The binder covers a surface of a cysteine methyltransferase from the Parcubacteria group, made up of the target's N-terminal residues, the helix that follows them, and a second helix with the loop leading into it. The patch mixes exposed hydrophobic side chains with positively charged arginines and lysines.

Target sequence: MRDLFKEKVFQYVTSIPKGKVTSYGDIARAVGRPGAARAVGSILKRNPRPFDPSGSNRKAIPCHRVVRADRLIGGYNGPVGTKENLLKKEGVKIINGRVDTEHILNK

Starting binder, a 92-residue minibinder: DEELLLLLEALWYSAEDLKEEMSKNFSDSEEGKKFLEMLKYLLAMLDKLEKGKISFSEFNRMMKKELGVDFSDPKEIEKFMDYMDKFWDQNQ

Here is the predicted structure of the unmutated complex.
Amino acid sequence: MRDLFKEKVFQYVTSIPKGKVTSYGDIARAVGRPGAARAVGSILKRNPRPFDPSGSNRKAIPCHRVVRADRLIGGYNGPVGTKENLLKKEGVKIINGRVDTEHILNK
Amino acid sequence: DEELLLLLEALWYSAEDLKEEMSKNFSDSEEGKKFLEMLKYLLAMLDKLEKGKISFSEFNRMMKKELGVDFSDPKEIEKFMDYMDKFWDQNQ
């Protein structure tokens, strides 16, 4: 029961290219469940294969590329600053904790 | 029905997140206490359903009786998810 939605979320997040971000709400809409942004956040909080600080694991699920609708970076399951460091390594511009709009996927 | 299963799964993850958040930021209000107990009940029943300890028919009978929500209707599940999010937003 609990694997179908989760798998769709992970598949979508895995497709987000380096240097781009999207929101929890955009993912929910993309997998056919608008209004399920909270569920998406819960799933990504429990991502079994996050990128490490080096950003080298090719099988990792890039949950660090998912931000809030207001582009605030938000939380990450890891040391403070890890999500921001991963995004900066990918060329993502961050100003006052917000991702610059040029990095929004499909924008 | 794949659509219904997706909605039930999304509902389950949303309820778990809200229960966790409510537990960290517990309200002393009577409404907050009732909401948290509702979440605990819902999650316990979903667990029983997943483990095969009750059928969907019995699960839905109890959901209609105790929560007033028909979980065989995708629109009612969506409305309930929206209700849960709005309740949380109003009580922060």
């Amino acid at each position: 029961m609990r694997d179908l939605f989760k798998e769709k979320v992970f598949q979508y997040v895995t497709s987000i290219p380096k240097g781009k971000v999207t929101s929890y709400g955009d993912i929910a809409r993309a997998v056919g469940r608008p209004g399920a942004a909270r569920a998406v956040g819960s799933i990504l909080k429990r991502n079994p294969r996050p990128f490490d600080p080096s950003g080298s694991n090719r099988k990792a699920i890039p949950c660090h590329r998912v931000v809030r609708a207001d582009r605030l970076i938000g939380g990450y399951n890891g040391p403070v600053g890890t999500k921001e460091n991963l995004l900066k390594k990918e060329g993502v511009k961050i100003i006052n904790g917000r991702v610059d709009t040029e990095h929004i996927l499909n924008k | 029905d794949e659509e219904l299963l997706l909605l039930l799964e999304a509902l389950w993850y949303s309820a778990e997140d809200l229960k966790e958040e409510m537990s960290k930021n517990f309200s002393d209000s009577e409404e907050g206490k009732k909401f948290l107990e509702m979440l605990k009940y819902l999650l316990a029943m979903l667990d029983k359903l997943e483990k095969g300890k009750i059928s969907f028919s019995e699960f839905n009978r109890m959901m209609k009786k105790e929560l007033g929500v028909d979980f065989s209707d995708p629109k009612e599940i969506e409305k309930f998810m929206d209700y849960m999010d709005k309740f949380w937003d109003q009580n922060q």

The binder lays its first helix across this patch. Its Leu6 and Ala10 meet the target's Phe5, while its Glu9 hydrogen-bonds to the target's backbone from Asp3 to Lys6. Further along, binder Asp17 and Glu20 face the target's Arg38, Lys45 and Arg46.

All structures and effects on binding here are computed, reflecting a model's judgment of the interface rather than any measurement. Each variant carries replacements in the binder and is compared with the incumbent, the best design up to that point.

## Variant 1: D17E

D17E is worth a look, because it is predicted to impair binding. Binder Asp17 forms salt bridges with the target's Arg38 and Lys45. Glutamate keeps the charge but reaches one carbon further, trading Arg38 for Arg46 as a partner. The shorter acid seems better placed, and Asp17 stays.

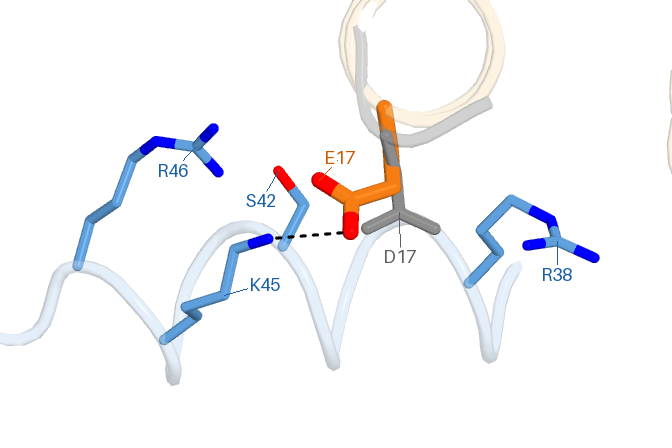
D17E near target Arg38, Ser42, Lys45 and Arg46, with the old side chain gray, the new one orange and the target's residues blue. Here and below, any dashes link polar atoms that lie close in one sampled model; some don't hold up in repeat predictions, and the text doesn't count them.

## Variant 2: E3A, E9K, A10M, E21S

For E3A, E9K, A10M and E21S together, the computed verdict is strongly destabilizing for binding. The model cannot place this variant reliably, so it is dropped. One suspect is E9K, since lysine cannot accept the hydrogen bonds that glutamate takes from the target's backbone.

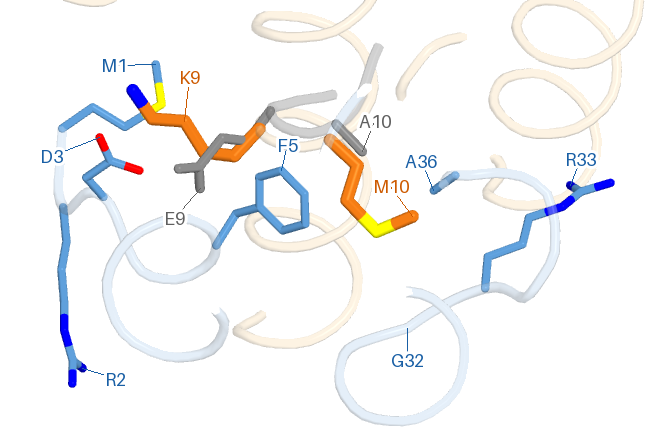
E9K and A10M near target Arg2, Asp3, Phe5 and Arg33.

## Variant 3: Y13A, L18F, D85G, D89Y

Y13A, L18F, D85G and D89Y push predicted binding sharply downward, leaving no dependable pose. Alanine removes the binder ring that rests against the target's Lys6, Ala39 and Ile43. The other replacements all alter the surroundings of target Arg38, including its salt bridge to binder Asp85. Either disruption could be responsible, and the incumbent stands.

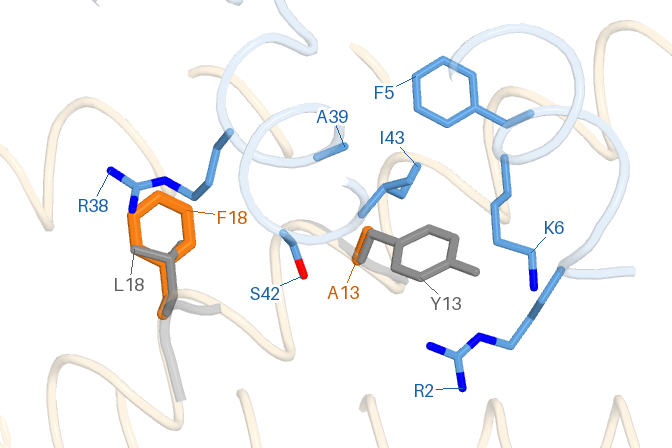
Y13A and L18F, laid onto the earlier design's pose, near target Lys6, Arg38, Ala39 and Ile43.

## Variant 4: L6I

Predicted affinity for the L6I variant rises greatly. Binder Leu6 lies against the target's Leu4, Phe5, Lys8 and Arg33, and isoleucine keeps all but Arg33. Elsewhere, binder Glu50 gains a salt bridge to target Arg2, while binder Glu2 loses one to Lys8. Branching closer to the backbone may seat the helix better, though the contacts alone do not explain so large a gain. This variant becomes the incumbent.

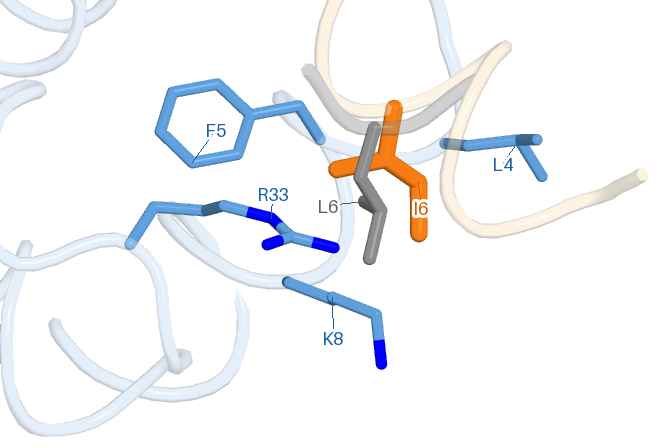
L6I near target Leu4, Phe5, Lys8 and Arg33.

## Variant 5: E21Q

Per the model, E21Q probably impairs recognition of the target. Binder Glu21 only grazes target Lys45, and glutamine grazes Arg38 instead. Target Arg2 also switches its salt bridge from binder Glu50 to Glu16. Even a peripheral negative charge may help beside such a basic surface, and Glu21 is retained.

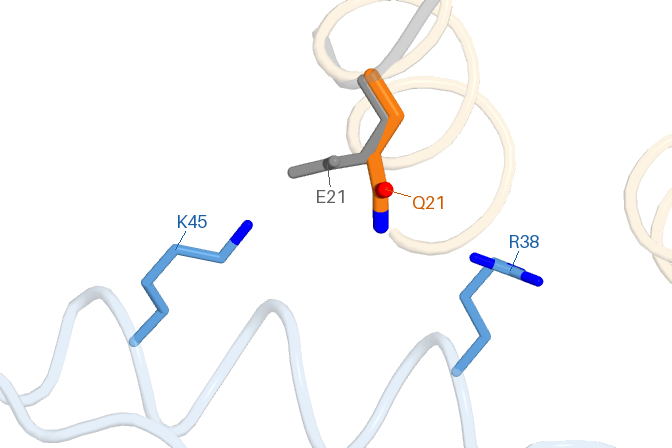
E21Q near target Arg38 and Lys45.

## Variant 6: L46D

L46D merits a look, because it is predicted to impair binding severely. Leu46, in the binder's second helix, has no lasting contact with the target. Aspartate gains a salt bridge to target Arg2, while binder Glu20 loses its bridge to Lys45. The leucine may support the binder's own fold, a role that a charged group would fill poorly. Leu46 stays.

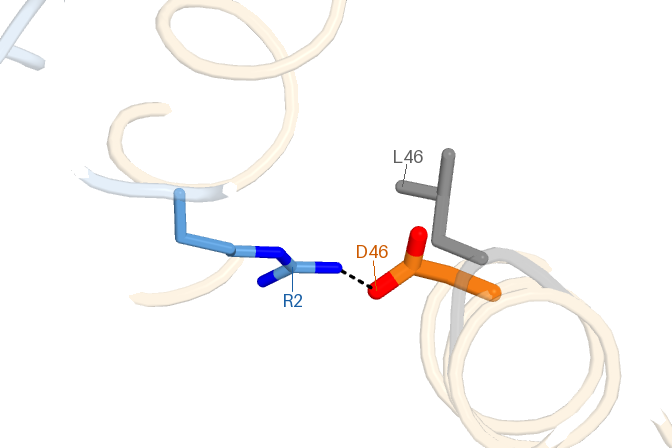
L46D near target Arg2.

## Variant 7: I6A, A10L, E16D, E78M

The computed verdict on I6A, A10L, E16D and E78M is heavily destabilizing for binding, and no reliable complex emerges. Alanine strips away most of the binder side chain covering target Leu4 and Phe5, and methionine cannot sustain binder Glu78's salt bridge with target Arg33. Their separate costs are unknown, and the set is discarded.

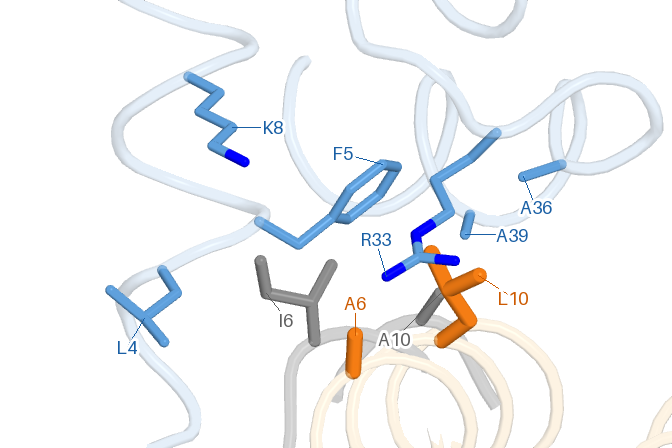
A10L and I6A near target Leu4, Phe5, Lys8 and Arg33.

## Variant 8: E3A

E3A pushes predicted binding downward. In the incumbent, binder Glu3 forms a salt bridge with target Arg33, whereas alanine offers only a backbone hydrogen bond. Target Arg2 again moves from binder Glu50 to Glu16. The result suggests that Arg33 favors a charged partner here, so Glu3 remains.

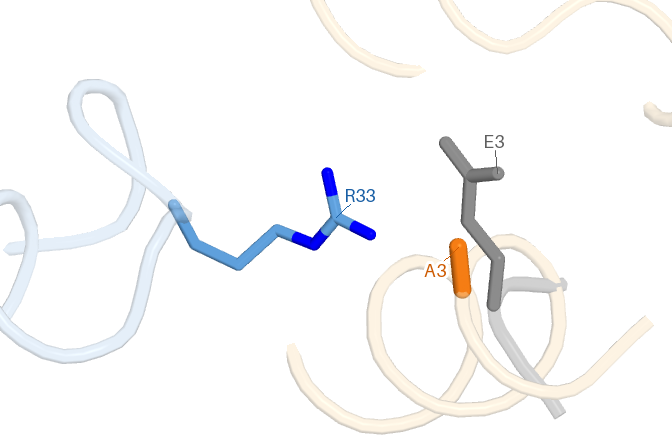
E3A near target Arg33.

## Variant 9: E3M, I6L, A10E, W12F

With E3M, I6L, A10E and W12F, predicted affinity falls steeply. Binder Met3 gives up the salt bridge to target Arg33, and Glu10 takes it over but leaves target Phe5. Binder Phe12 touches target Met1, where tryptophan touched Arg2. The set also reverses the favorable L6I and gives up an acid already shown to help, so Glu10 need not be the cause. Nothing is kept.

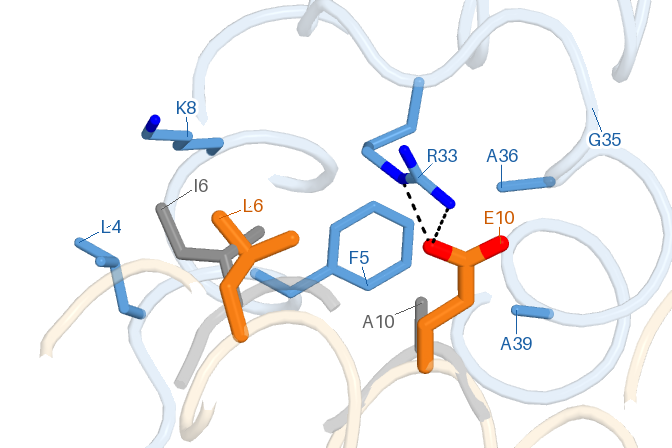
I6L and A10E near target Leu4, Phe5, Arg33 and Ala36.

## Variant 10: L8F, E9D, D47N

Per the model, L8F, E9D and D47N probably impair recognition severely. Neither binder Phe8 nor Asn47 makes steady contact with the target. The clearest change is at binder position 9, where aspartate loses all of glutamate's hydrogen bonds to the target's backbone. The start of a helix exposes backbone NH groups that welcome a carboxylate, and aspartate is probably too short to reach them. The incumbent holds.

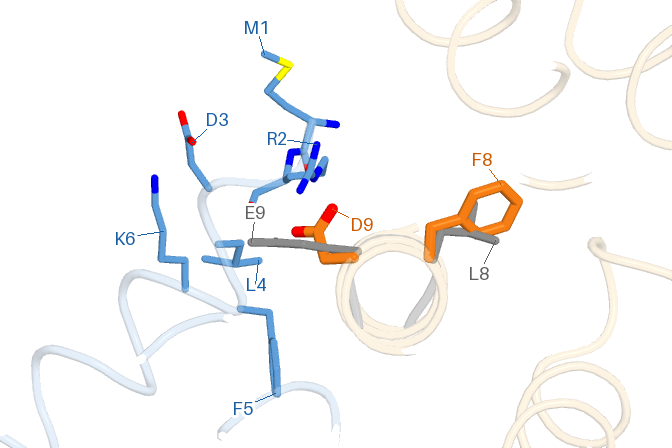
E9D and L8F near target Met1 through Lys6.

## Variant 11: E2I, A10Q, E50Q, E78S

E2I, A10Q, E50Q and E78S deserve a look, because together they are predicted to weaken binding greatly. The pose becomes uncertain, and the variant is dropped. It removes the binder acids paired with target Arg2 and Arg33, and sets a polar amide beside target Phe5. Any of these changes could contribute.

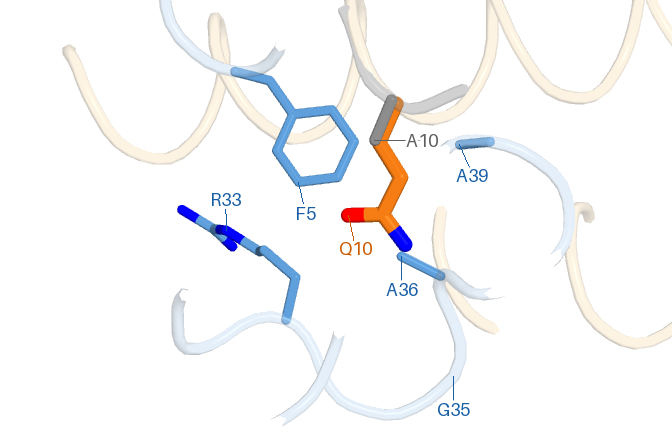
A10Q near target Phe5, Arg33, Ala36 and Ala39.

## Variant 12: E3I, E9A, S14P, D89E

For E3I, E9A, S14P and D89E, the computed verdict is strongly destabilizing for binding. Binder Ile3 loses the salt bridge to target Arg33, and Ala9 cannot hydrogen-bond to the target's backbone as glutamate does. Binder Pro14 touches target Arg38 and Ala39, but proline tends to distort helices, which may be why binder Tyr13 slips away from target Ala39 and Ser42. None is carried forward.

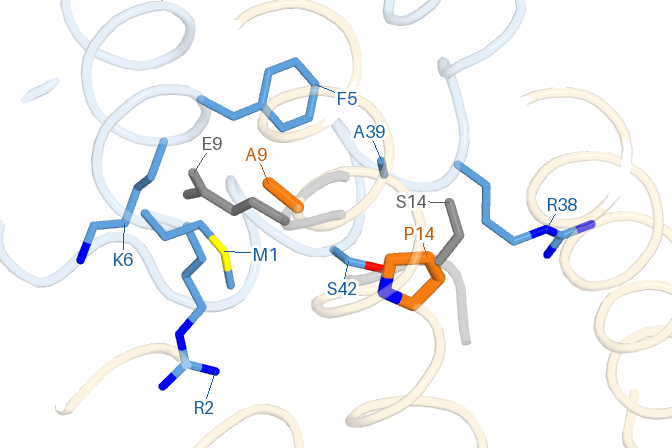
E9A and S14P near target Arg2, Phe5, Arg38 and Ala39.

## Variant 13: I6V, E9F, A10W

I6V, E9F and A10W drive predicted binding far downward, with no trustworthy placement on the target. All three binder positions surround target Phe5. Valine shrinks one contact, while the bulky rings may crowd the site and leave the target's backbone without its carboxylate partner. The incumbent is unchanged.

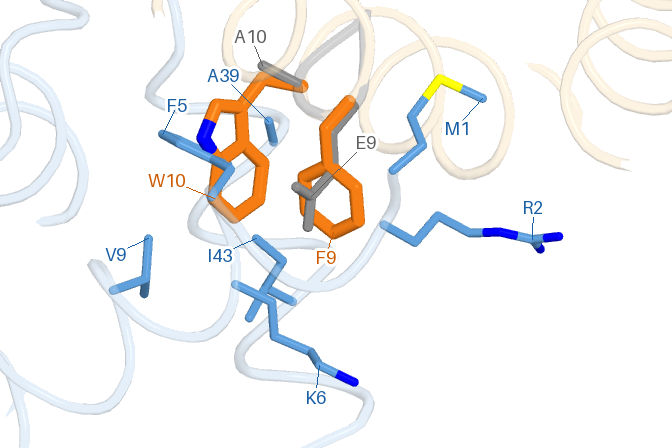
E9F and A10W, laid onto the earlier design's pose, near target Phe5, Lys6, Val9 and Ala39.

## Variant 14: E2L, A10I, E50D

Predicted affinity for the E2L, A10I and E50D variant goes up. Binder Ala10 touches only target Phe5, whereas isoleucine also reaches Arg33, Ala36 and Ala39. Binder Leu2 skims target Leu4 just as glutamate did, and binder Asp50 exchanges the salt bridge with target Arg2 for a hydrogen bond to the backbone of Met1. Filling the largely nonpolar space beside Phe5 is the likeliest benefit, though A10I is not tested alone. All three enter the incumbent.

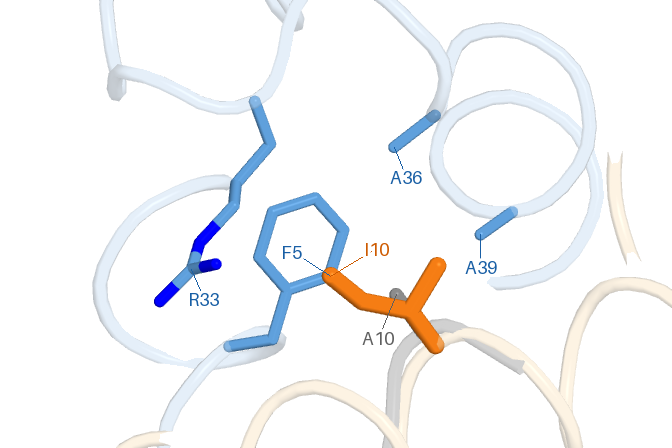
A10I near target Phe5, Arg33, Ala36 and Ala39.

## Variant 15: S14A, E16L, L18I, M81H

Per the model, S14A, E16L, L18I and M81H probably enhance recognition of the target. Binder Ala14 and Ile18 preserve contact with target Arg38, which gains a salt bridge from binder Asp89. Binder Leu16 gives up salt bridges to target Arg2 and Arg46 and leans against Arg46, whose long stem can accommodate a hydrophobic neighbor. Binder His81 just brushes target Gly35 and Ala36. The source of the gain is unresolved, and the whole set joins the incumbent.

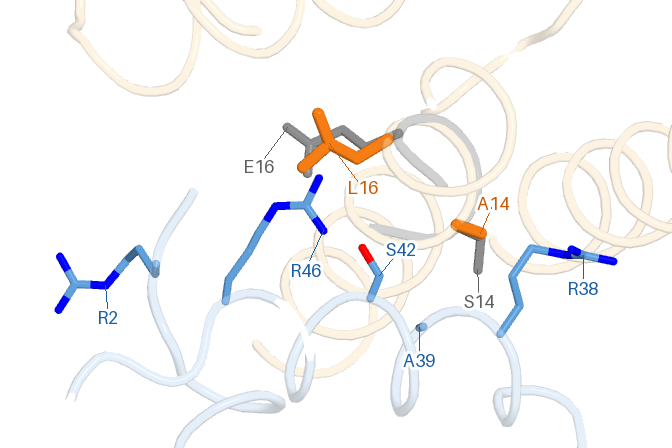
E16L and S14A near target Arg2, Arg38, Ala39 and Arg46.

## Variant 16: A14S

A14S is worth a look, because it leaves predicted binding about where it was. Both small binder side chains sit against target Arg38, so the hydroxyl seems to matter little. This reversal suggests that S14A was not the main source of the preceding gain. Ala14 stays.

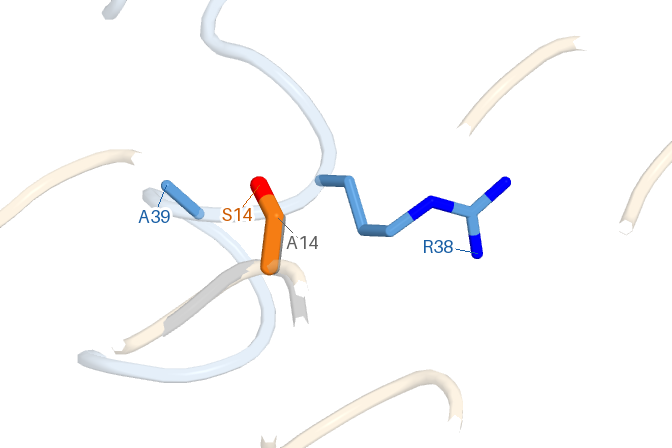
A14S near target Arg38 and Ala39.

## Variant 17: H81N

The computed verdict on H81N is roughly neutral for binding. Asparagine, in the binder's fourth helix, loses histidine's faint contact with target Gly35 and Ala36. That contact apparently contributes little, and the incumbent keeps His81.

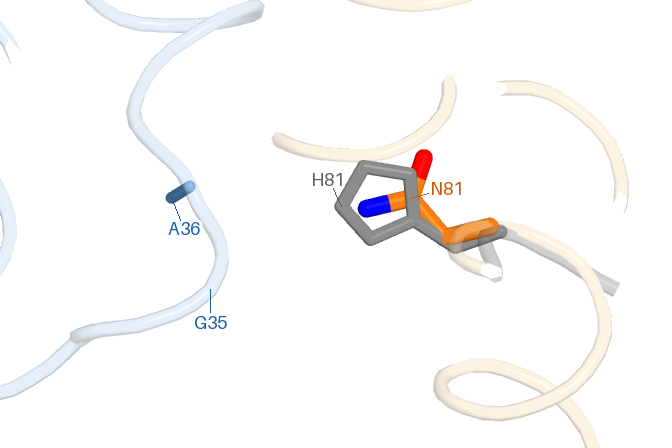
H81N near target Gly35 and Ala36.

## Variant 18: I10E, I18Y, H81I, W88Y

I10E, I18Y, H81I and W88Y push predicted binding steeply downward. Binder Glu10 pairs with target Arg33 but loses contact with Ala39, and binder Glu3 loses its own bridge to Arg33. Binder Tyr18 and Tyr88 both engage target Arg38, which parts from binder Ala14 and Asp85, while Ile81 makes no lasting contact. The new interactions appear to displace better ones, and the variant is set aside.

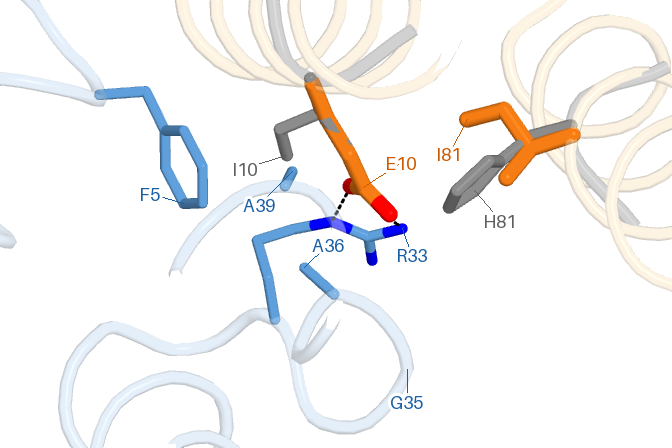
I10E and H81I near target Phe5, Arg33, Ala36 and Ala39.

## Variant 19: L8M, I10K, E20D, L46F

With L8M, I10K, E20D and L46F, predicted affinity drops sharply, and the model finds no convincing pose. Binder Lys10 would bring positive charge into the nonpolar space beside target Phe5, close to Arg33. Shortening binder Glu20 may also strain its salt bridges to target Lys45 and Arg46. Neither explanation is isolated, and the incumbent remains.

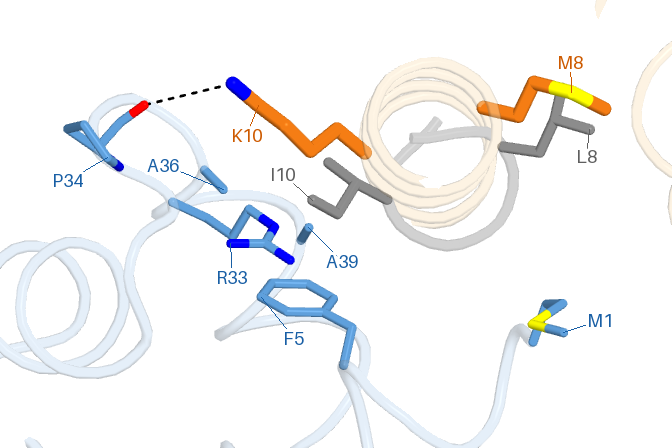
I10K and L8M near target Met1, Phe5, Arg33 and Ala39.

## What the target favors

The best design is variant 15, which carries E2L, L6I, A10I, S14A, E16L, L18I, E50D and M81H. Its modelled interface is confident, and its predicted binding is far better than that of the starting binder.

Final sequence: DLELLILLEILWYAALDIKEEMSKNFSDSEEGKKFLEMLKYLLAMLDKLDKGKISFSEFNRMMKKELGVDFSDPKEIEKFHDYMDKFWDQNQ

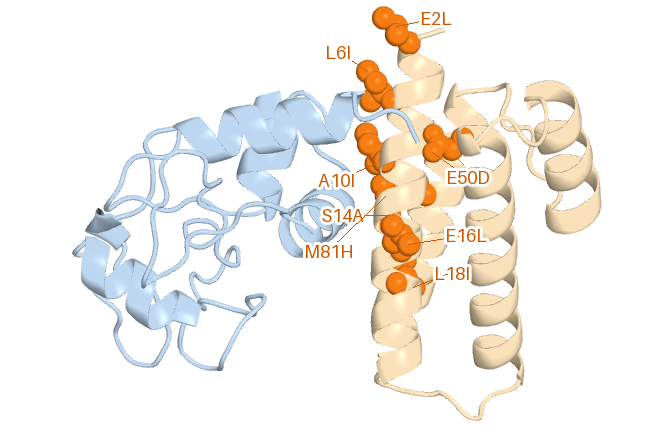
The whole final complex, with the target pale blue, the binder pale orange and side chains that differ from the start shown as orange spheres.

The predictions favor a helix with branched hydrophobic side chains around the target's Leu4 and Phe5. Isoleucine at binder position 6 has direct support, while the case for isoleucine at 10 rests on a combined variant. Between them, binder Glu9 holds the target's backbone, and every variant replacing it fares far worse, though always alongside other replacements. Further along, binder Tyr13 covers target Ala39, Ser42 and Ile43.

Around this core, the predictions favor well-placed acids on the binder: Glu3 for target Arg33, Asp17 for Arg38 and Lys45, Glu20 for Lys45 and Arg46, and Asp85 and Asp89 for Arg38, with Glu21 at the rim. Binder position 14 accepts alanine or serine, and 81 accepts histidine or asparagine.

The computed results argue against lengthening binder Asp17, neutralizing Glu3 or Glu21, or putting an acid in place of Leu46. Less directly, they discourage charge at binder position 10 and proline within the contact helix. A new salt bridge is not enough by itself, since several variants gain one and still lose predicted affinity.